The target, killer suppression protein HigA from Gordonia namibiensis: MIVRYGSGKDRKLASDMKLARRDLGDQQAKGLAKRIKQLESADTLGDVFPPAPGKWHWLTGDRAGQAAGTIKDGLRLIIEPNNGEENPPRDATVVTVVEVSEHYEKRR

The starting binder, a nanobody: EVQLQASGGGLVQAGGSLRLSCAASRSTSVIYRRGWYRQAPGKQRELVASITRAGNTEYPDSVKGRFAISRDNAENTVYLQMNSLKPEDTAVYYCNTSLLFRDDFWGQGTQVTVSS

Structure prediction before any mutation:
Amino acid sequence: MIVRYGSGKDRKLASDMKLARRDLGDQQAKGLAKRIKQLESADTLGDVFPPAPGKWHWLTGDRAGQAAGTIKDGLRLIIEPNNGEENPPRDATVVTVVEVSEHYEKRR
Amino acid sequence: EVQLQASGGGLVQAGGSLRLSCAASRSTSVIYRRGWYRQAPGKQRELVASITRAGNTEYPDSVKGRFAISRDNAENTVYLQMNSLKPEDTAVYYCNTSLLFRDDFWGQGTQVTVSS
């Protein structure tokens, strides 16, 4: 899939392992890179959901329409599909990275 | 959505010390860098100190050895210890929080005035 970022700084942090290790530490930088590579290698957003690794799932509440995948030690990569209202989110071929979060908004 | 509250500024004589603090509101967003910047009238905002999530610090040569950034993760607060203050350190000091994949958040600023 095409993975979009809000800025060039964000793109560099997602792709430059030296910078990511400096800012996040070694384990979290590796975990982030693994989730990003999974997104880039998948054909559609639906392909990253279980049984694929990463425990990808839909969020609810204020984050409805966003999905989360596990990075490391309670950190999660939050993404949103770049699809129209007419298209199923699982068929998205473009996703935008929203943030990294330490907790679910809801337990599910 | 991260709210920053900076404090600890004021008037001090040259050679004196101040300690700034910046509390951040709790958020589930991951902070990868926290820092202090300053801006004097007619000048551009400049980095004074930063600390990353991994614990790496950065200082410009103008303050290295005199200023120290530290953090208290339990209180979600960063501090700037400023020693051996000089009149050229007079500026508004801003705290900053950098979030992964999101825009930075900035505090209101606190005035530091160093008299000769």
């Amino acid at each position: 899939m095409i993975v979009r970022y809000g800025s060039g700084k964000d793109r560099k942090l997602a792709s430059d392992m030296k910078l990511a290790r400096r800012d996040l530490g070694d384990q979290q930088a590796k975990g982030l890179a693994k989730r990003i590579k999974q997104l880039e290698s998948a054909d559609t957003l639906g392909d990253v959901f279980p049984p694929a690794p990463g425990k990808w799932h839909w969020l609810t509440g204020d984050r409805a329409g966003q999905a989360a995948g596990t990075i490391k030690d309670g950190l999660r990569l939050i993404i949103e599909p770049n699809n129209g209202e007419e298209n199923p989110p699982r068929d998205a071929t473009v996703v935008t990275v929203v943030e990294v979060s330490e907790h679910y908004e809801k337990r599910r | 959505e991260v709210q920053l509250q900076a404090s600890g500024g004021g008037l001090v004589q040259a050679g004196g010390s101040l300690r700034l603090s910046c509390a951040a509101s709790r958020s589930t967003s991951v902070i990868y860098r926290r820092g202090w910047y300053r801006q004097a009238p007619g000048k551009q905002r400049e980095l004074v100190a930063s600390i990353t999530r991994a614990g790496n610090t950065e200082y410009p040569d103008s303050v290295k050895g005199r200023f120290a950034i530290s953090r208290d993760n339990a209180e979600n607060t960063v501090y700037l210890q400023m020693n051996s203050l000089k009149p050229e350190d007079t500026a508004v000091y801003y705290c900053n929080t950098s979030l992964l994949f999101r825009d930075d958040f900035w505090g209101q600023g606190t005035q530091v005035t160093v008299s000769s």

The site joins a helical face of HigA, including K9, L13, R22, D23 and L24, to a strand running from V97 to E102. The binder's CDR1 loop makes backbone hydrogen bonds with that strand, while CDR2 meets the target around R22 and D23. CDR3 places L100 and F101 against a largely hydrophobic patch, with salt bridges alongside.

All structures and binding outcomes here are predicted by a computational model, not measured in an experiment. Residues are numbered sequentially along each chain, without an antibody numbering scheme. Each design is made from, and compared with, the best so far, called the parent sequence.

## Design 1: R53H and F101N

What happens with R53H in the binder's CDR2 and F101N in its CDR3?

Result: The design ranks far worse. In the parent sequence, R53 forms a salt bridge with target E102, and F101 nestles among target Y5, L32, V97 and V100. The model cannot place the variant reliably. Lost charge and lost hydrophobic bulk are both plausible causes.

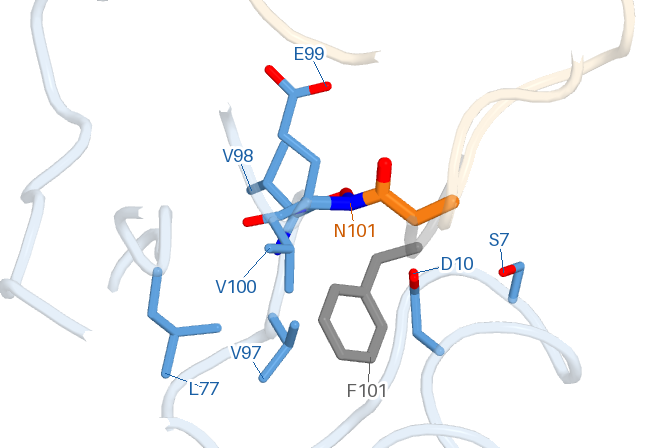
F101N near target D10, V97 and V100, with the old side chain gray, the new one orange and target residues blue. The close-ups each come from a single predicted structure, whose polar contacts are dashed; the text goes by what most predictions agree on, which may be fewer bonds.

## Design 2: T28I and R33I

How does CDR1 take two isoleucines, T28I and R33I?

Result: The pair is predicted to impair binding severely. Binder T28 originally shares a backbone hydrogen bond with target E102, and binder R33 sits near the like-charged target R22. Removing that repulsion might seem helpful, yet no dependable complex emerges, and the old contacts do not explain why.

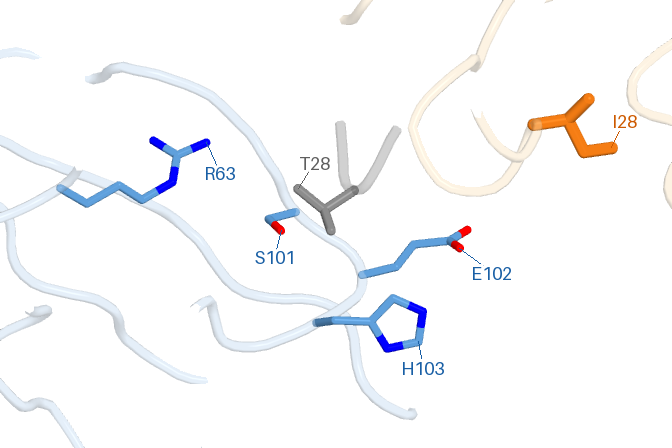
T28I, laid onto the parent's pose, near target S101, E102 and H103.

## Design 3: F101H and R102T

What do F101H and R102T do to CDR3?

Result: They are predicted to be highly damaging, leaving the binder's placement uncertain. Histidine offers the hydrophobic patch a smaller, more polar ring, and threonine cannot reproduce binder R102's salt bridge to target E99. Either could account for the drop.

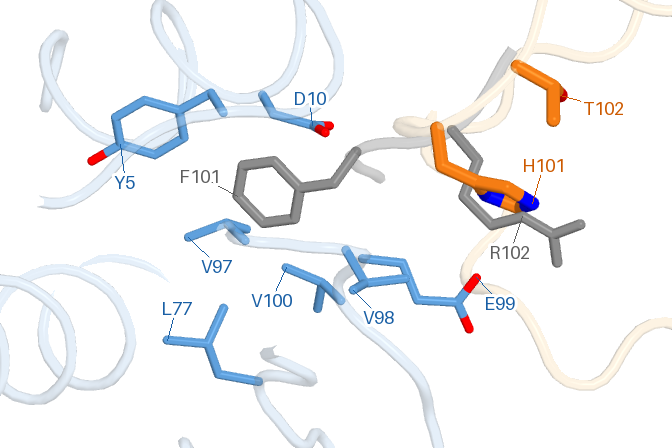
F101H and R102T beside target Y5, V97 and E99.

## Design 4: V30A and L100I

How do two modest aliphatic changes, V30A in CDR1 and L100I in CDR3, fare?

Result: This design is less likely to bind, by the model. In the parent sequence, V30 rests against target V100 and S101, and L100 against target L13, L24 and V100. Trimming one side chain and reshaping the other may loosen the fit, but there is no trustworthy pose to check.

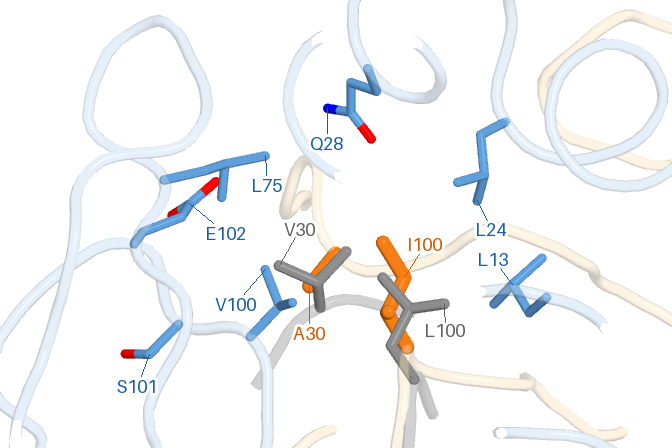
V30A and L100I with target L13, L24, V100 and S101.

## Design 5: S29L

What follows from S29L alone in CDR1?

Result: It ranks worse. Binder S29 hydrogen-bonds to target E99, whereas the leucine variant finds no convincing position on HigA. A small polar side chain probably suits the neighboring carboxylate better than a bulky nonpolar one.

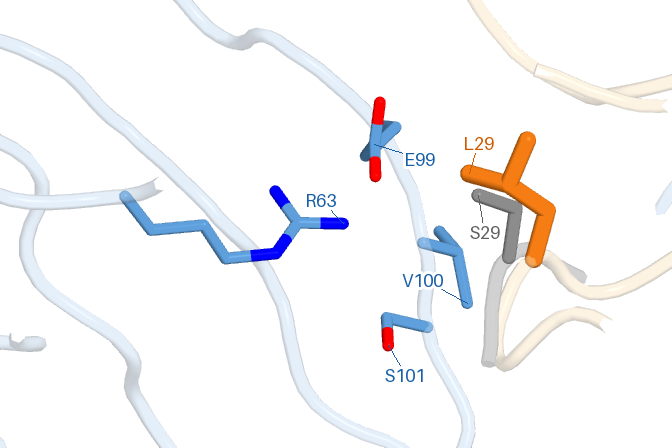
S29L near target R63, E99 and S101.

## Design 6: V30S and N56T

What if V30S and N56T bring hydroxyl groups to CDR1 and CDR2?

Result: The changes are predicted to impair binding, and the new contacts cannot be assigned. Serine offers less nonpolar surface to target V100, while threonine may miss the hydrogen bond that binder N56 makes to the backbone of target R22.

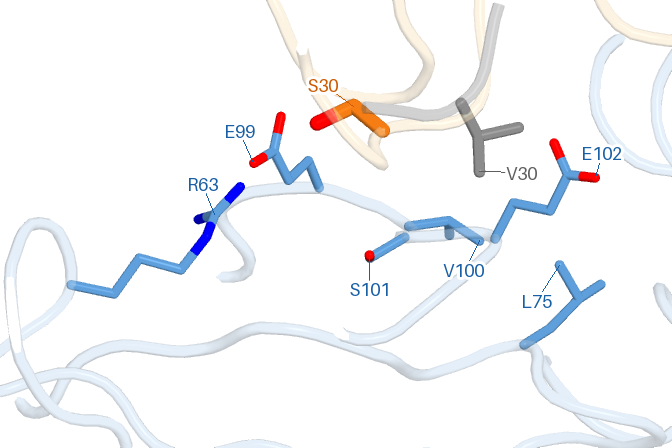
V30S near target L75, V100 and S101.

## Design 7: F101W and R102Y

How does the site respond to the CDR3 aromatics of F101W and R102Y?

Result: Binding becomes much less likely, by the model, and no clear binding mode appears. Tryptophan may crowd the space beside target Y5 and L32, and tyrosine gives up the charge pairing with target E99.

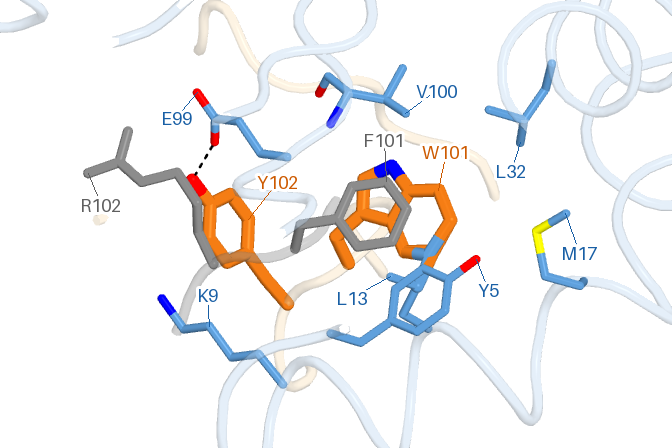
F101W and R102Y among target Y5, K9, L32 and E99.

## Design 8: L100V and F101W

What if F101W comes with a smaller CDR3 neighbor, L100V?

Result: This combination ranks far worse, with no reliable arrangement of the chains. Valine may fall short of target L13 and L24, or tryptophan may fit poorly where phenylalanine sits. The two effects cannot be separated.

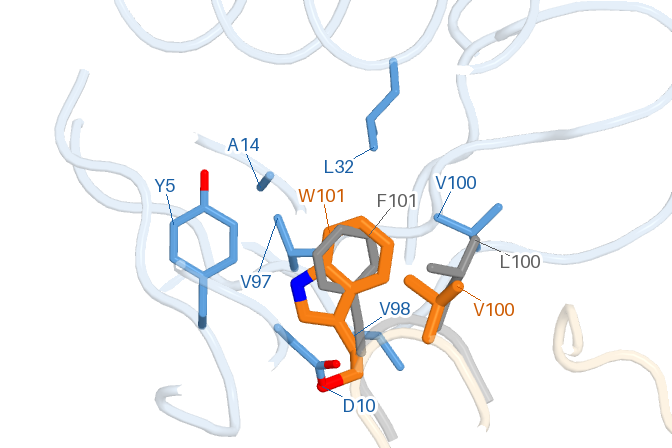
L100V and F101W with target Y5, A14, L32 and V100.

## Design 9: T28N and V30A

What comes of pairing T28N with V30A in CDR1?

Result: The pair is predicted to improve binding greatly, and this becomes the parent sequence. Both positions keep their backbone hydrogen bonds to the target strand. Binder N28 adds contact with target Y104, and binder A30 touches target V100 and E102 instead of V100 and S101. The loop may settle more comfortably along the strand, though neither change can be credited alone.

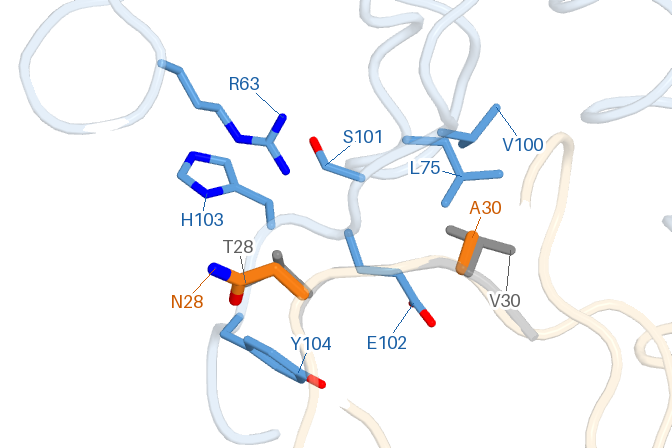
T28N and V30A along target V100, E102 and Y104.

## Design 10: R33I and T52S

How does this parent sequence handle R33I in CDR1 with T52S in CDR2?

Result: The changes are predicted to be very damaging. In the parent sequence, R33 now forms a salt bridge with target D23, while T52 touches D23 and hydrogen-bonds to the backbone of target R22. The variant's pose is uncertain, but losing the charge and a methyl group could undermine the fit around D23.

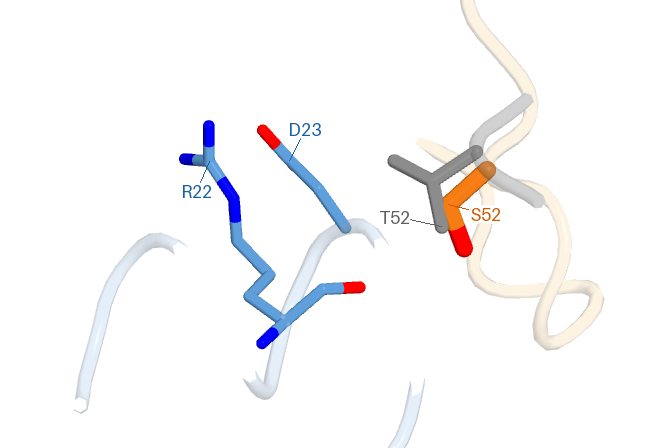
T52S, laid onto the parent's pose, beside target R22 and D23.

## Design 11: I31V and L100I

What is the effect of I31V in CDR1 together with L100I in CDR3?

Result: The design ranks better, and both changes are carried forward. Binder I31 only grazes target E102, and V31 has no lasting contact. Binder I100 keeps leucine's partners, target L13, L24 and V100. Nearby, binder R53 gains packing with target L24, and binder F101 with target L77, suggesting a subtly better seating. V30A and L100I, unfavorable together in design 4, now coexist, so their surroundings appear to matter.

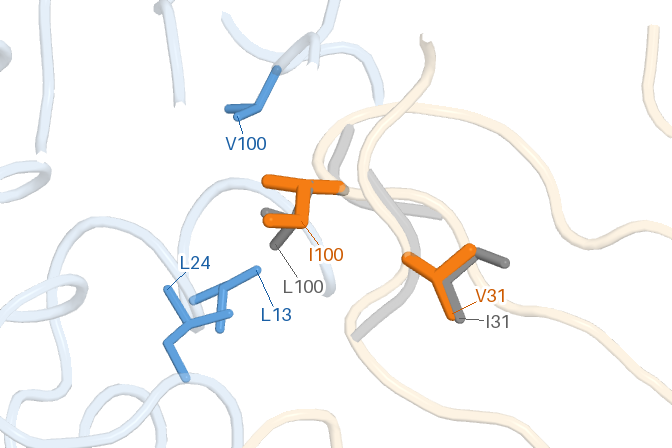
I31V and L100I with target L13, L24 and V100.

## Design 12: A54L

What does enlarging a CDR2 side chain with A54L do?

Result: It is predicted to impair binding sharply. Binder L54 still touches target L24 and reaches G25, but loses alanine's backbone hydrogen bond to target D23. The bonds from binder T52 to target R22 and binder R53 to target Q28 also disappear. The bulk seems to displace CDR2, outweighing a new hydrogen bond from binder N28 to target S101.

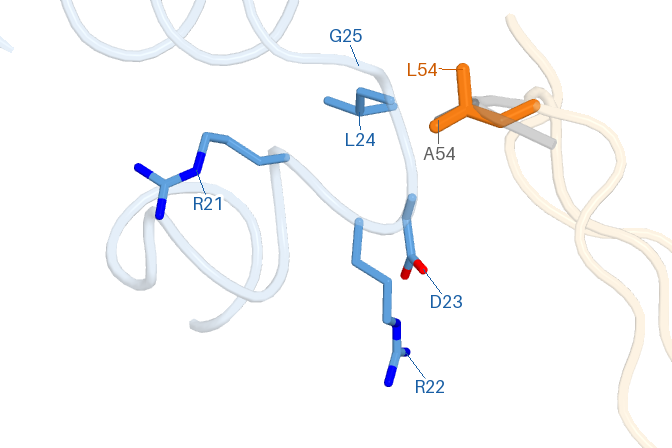
A54L beside target D23, L24 and G25.

## Design 13: A30V and R53A

Where do A30V in CDR1 and R53A in CDR2 leave the binder?

Result: It is far less likely to bind, by the model. Binder V30 resumes its starting contacts. Binder A53 retains the backbone bond to target D23 but loses arginine's packing with target L24 and L75, its hydrogen bond to Q28 and its salt bridge to E102. Those losses look costly, although the reversion may contribute.

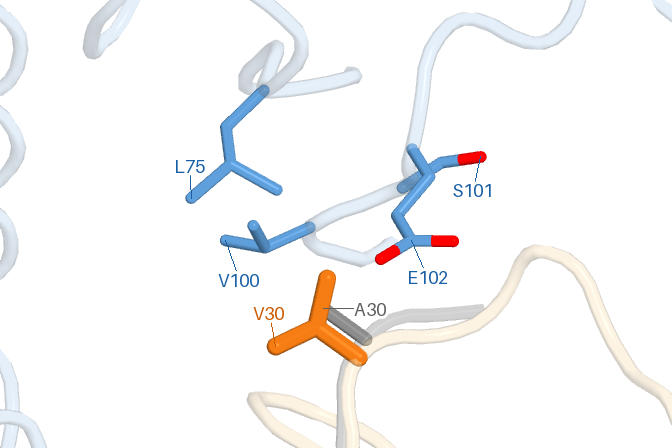
A30V near target V100, S101 and E102.

## Design 14: N28T and I100F

What about N28T in CDR1 alongside I100F in CDR3?

Result: The design ranks far worse. Binder T28 keeps the backbone bond to target E102, and binder F100 meets the same residues as isoleucine. Binder F101 loses target L77, while binder Y32 gains a hydrogen bond to target K9. The added ring may nudge its neighbor, but these small shifts hardly explain so large a drop.

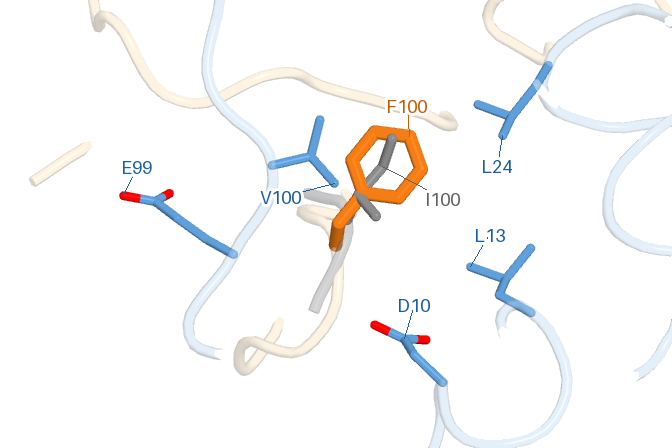
I100F among target L13, L24 and V100.

## Design 15: R53L and D104P

What happens when R53L in CDR2 and D104P in CDR3 each remove a charge?

Result: The pair is predicted to be strongly damaging. Binder L53 preserves the contacts with target D23 and L24 but loses Q28, L75 and E102. Binder P104 has no stable partner, where aspartate pairs with target K9. The missing salt bridges are a likely explanation.

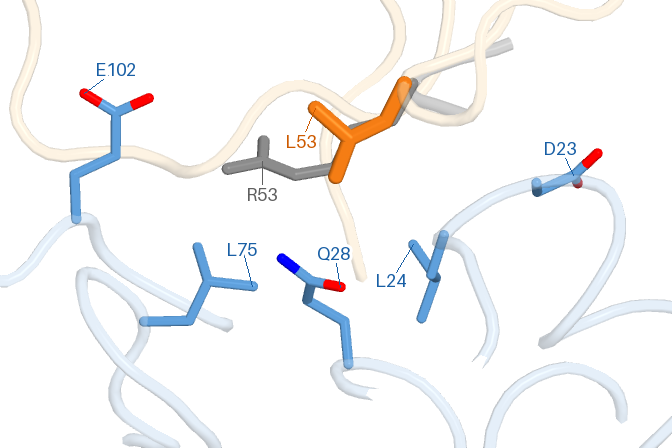
R53L with target L24, Q28, L75 and E102.

## Design 16: R33D and N56W

How do a CDR1 charge reversal, R33D, and a large CDR2 ring, N56W, play out?

Result: They are predicted to impair binding heavily, and the model settles on no credible complex. Aspartate might attract target R22, but it replaces a salt bridge to target D23 with possible repulsion. Tryptophan may also disrupt asparagine's hydrogen bond to the R22 backbone.

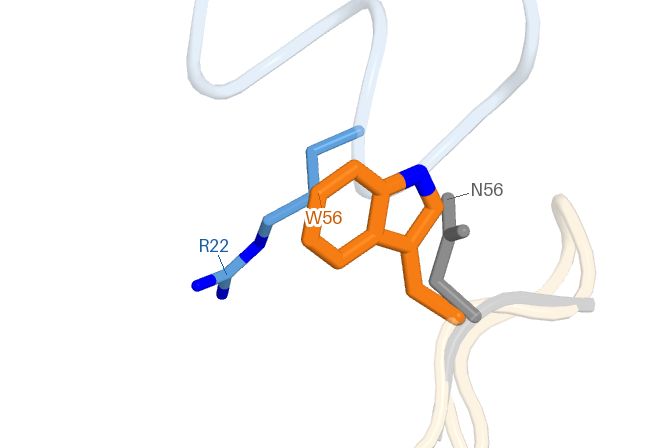
N56W beside target R22.

## Design 17: Y32R

What does exchanging a CDR1 ring for a positive charge, Y32R, do?

Result: The change is predicted to be advantageous and enters the parent sequence. Like tyrosine, binder R32 lies against target L13 and D23, and it adds a salt bridge to D23. Binder F101 also picks up contact with target L13 as binder I100 lets go. Arginine probably fits because its long chain preserves packing while its tip complements the acid.

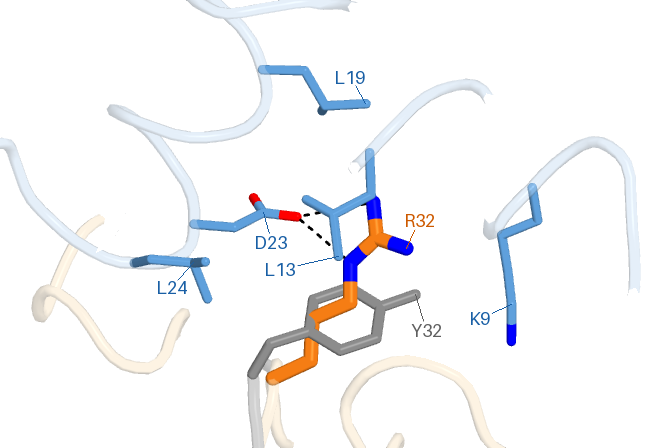
Y32R among target K9, L13, D23 and L24.

## Design 18: F101V

How does a smaller hydrophobic residue, F101V, serve in CDR3?

Result: It ranks far worse. Valine keeps target D10, V97 and E99 but no longer reaches Y5, L13, A14, L32, L77 or V100. Binder I100 regains target L13, and binder R32 comes near the like-charged target K9. This lone change suggests that the side chain must fill the patch as well as be nonpolar.

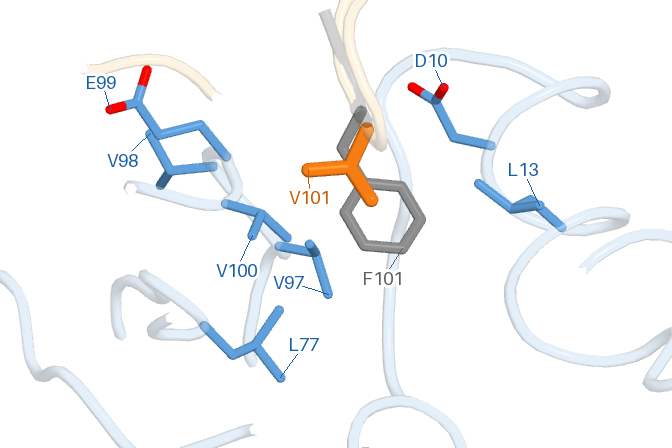
F101V near target D10, L77, V97 and E99.

## Design 19: R32Y and R53F

What if aromatics replace arginines in CDR1 and CDR2, through R32Y and R53F?

Result: By the model, the design is much less likely to bind. Binder Y32 hydrogen-bonds to target D23, and binder F53 lies against target L24, Q28 and L75. Binder T52 shifts its hydrogen bond from the backbone of target R22 to that of D23. Packing remains ample but apparently cannot replace the salt bridges to target D23 and E102 and the hydrogen bond to Q28.

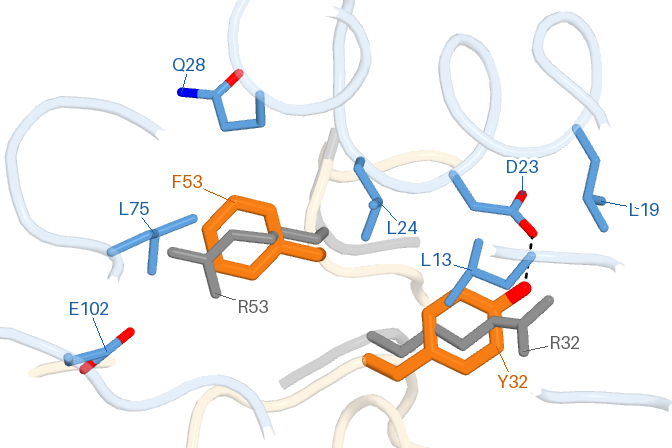
R32Y and R53F with target L13, D23, Q28 and E102.

## What HigA asks of a binder

Design 17 is the best overall. It carries T28N, V30A, I31V, Y32R and L100I, ranks far better than the start, and has a confidently predicted interface.

Its sequence: EVQLQASGGGLVQAGGSLRLSCAASRSNSAVRRRGWYRQAPGKQRELVASITRAGNTEYPDSVKGRFAISRDNAENTVYLQMNSLKPEDTAVYYCNTSLIFRDDFWGQGTQVTVSS

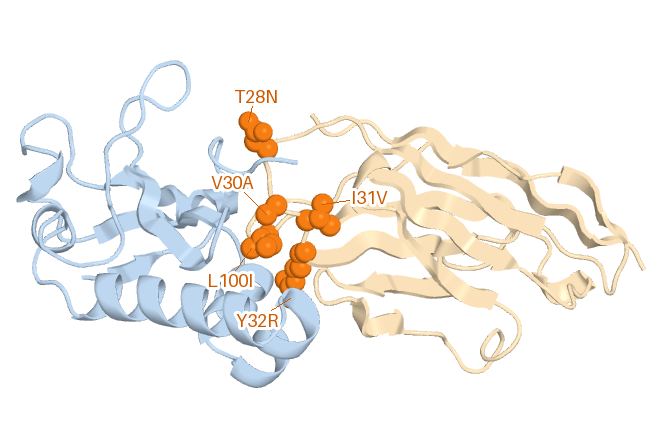
The whole final complex, with HigA pale blue, the binder pale orange and side chains that differ from the start as orange spheres.

The predictions favor a well-filled hydrophobic patch surrounded by complementary charges. Binder F101 fills the patch, with the aliphatic I100 beside it against target L24 and V100. Binder R32 and R33 pair with target D23, R53 with target E102, R102 with target E99, and D104 with target K9. Of these charges, only R32 is tested alone.

At the edges, the predictions favor compact residues that preserve hydrogen bonds. Binder N28, S29 and A30 follow the target strand, while binder T52, A54 and N56 hold the backbone of target R22 and D23. The support for N28 with A30, and for V31 with I100, applies to them as pairs.

The clearest changes to avoid are shrinking binder F101 and placing leucine at binder position 29 or 54. Paired changes also argue against removing the salt bridges, enlarging position 100 to phenylalanine, or putting tryptophan or a polar residue at 101. The model prefers a binder that adds a matching charge while keeping its packing and backbone hydrogen bonds.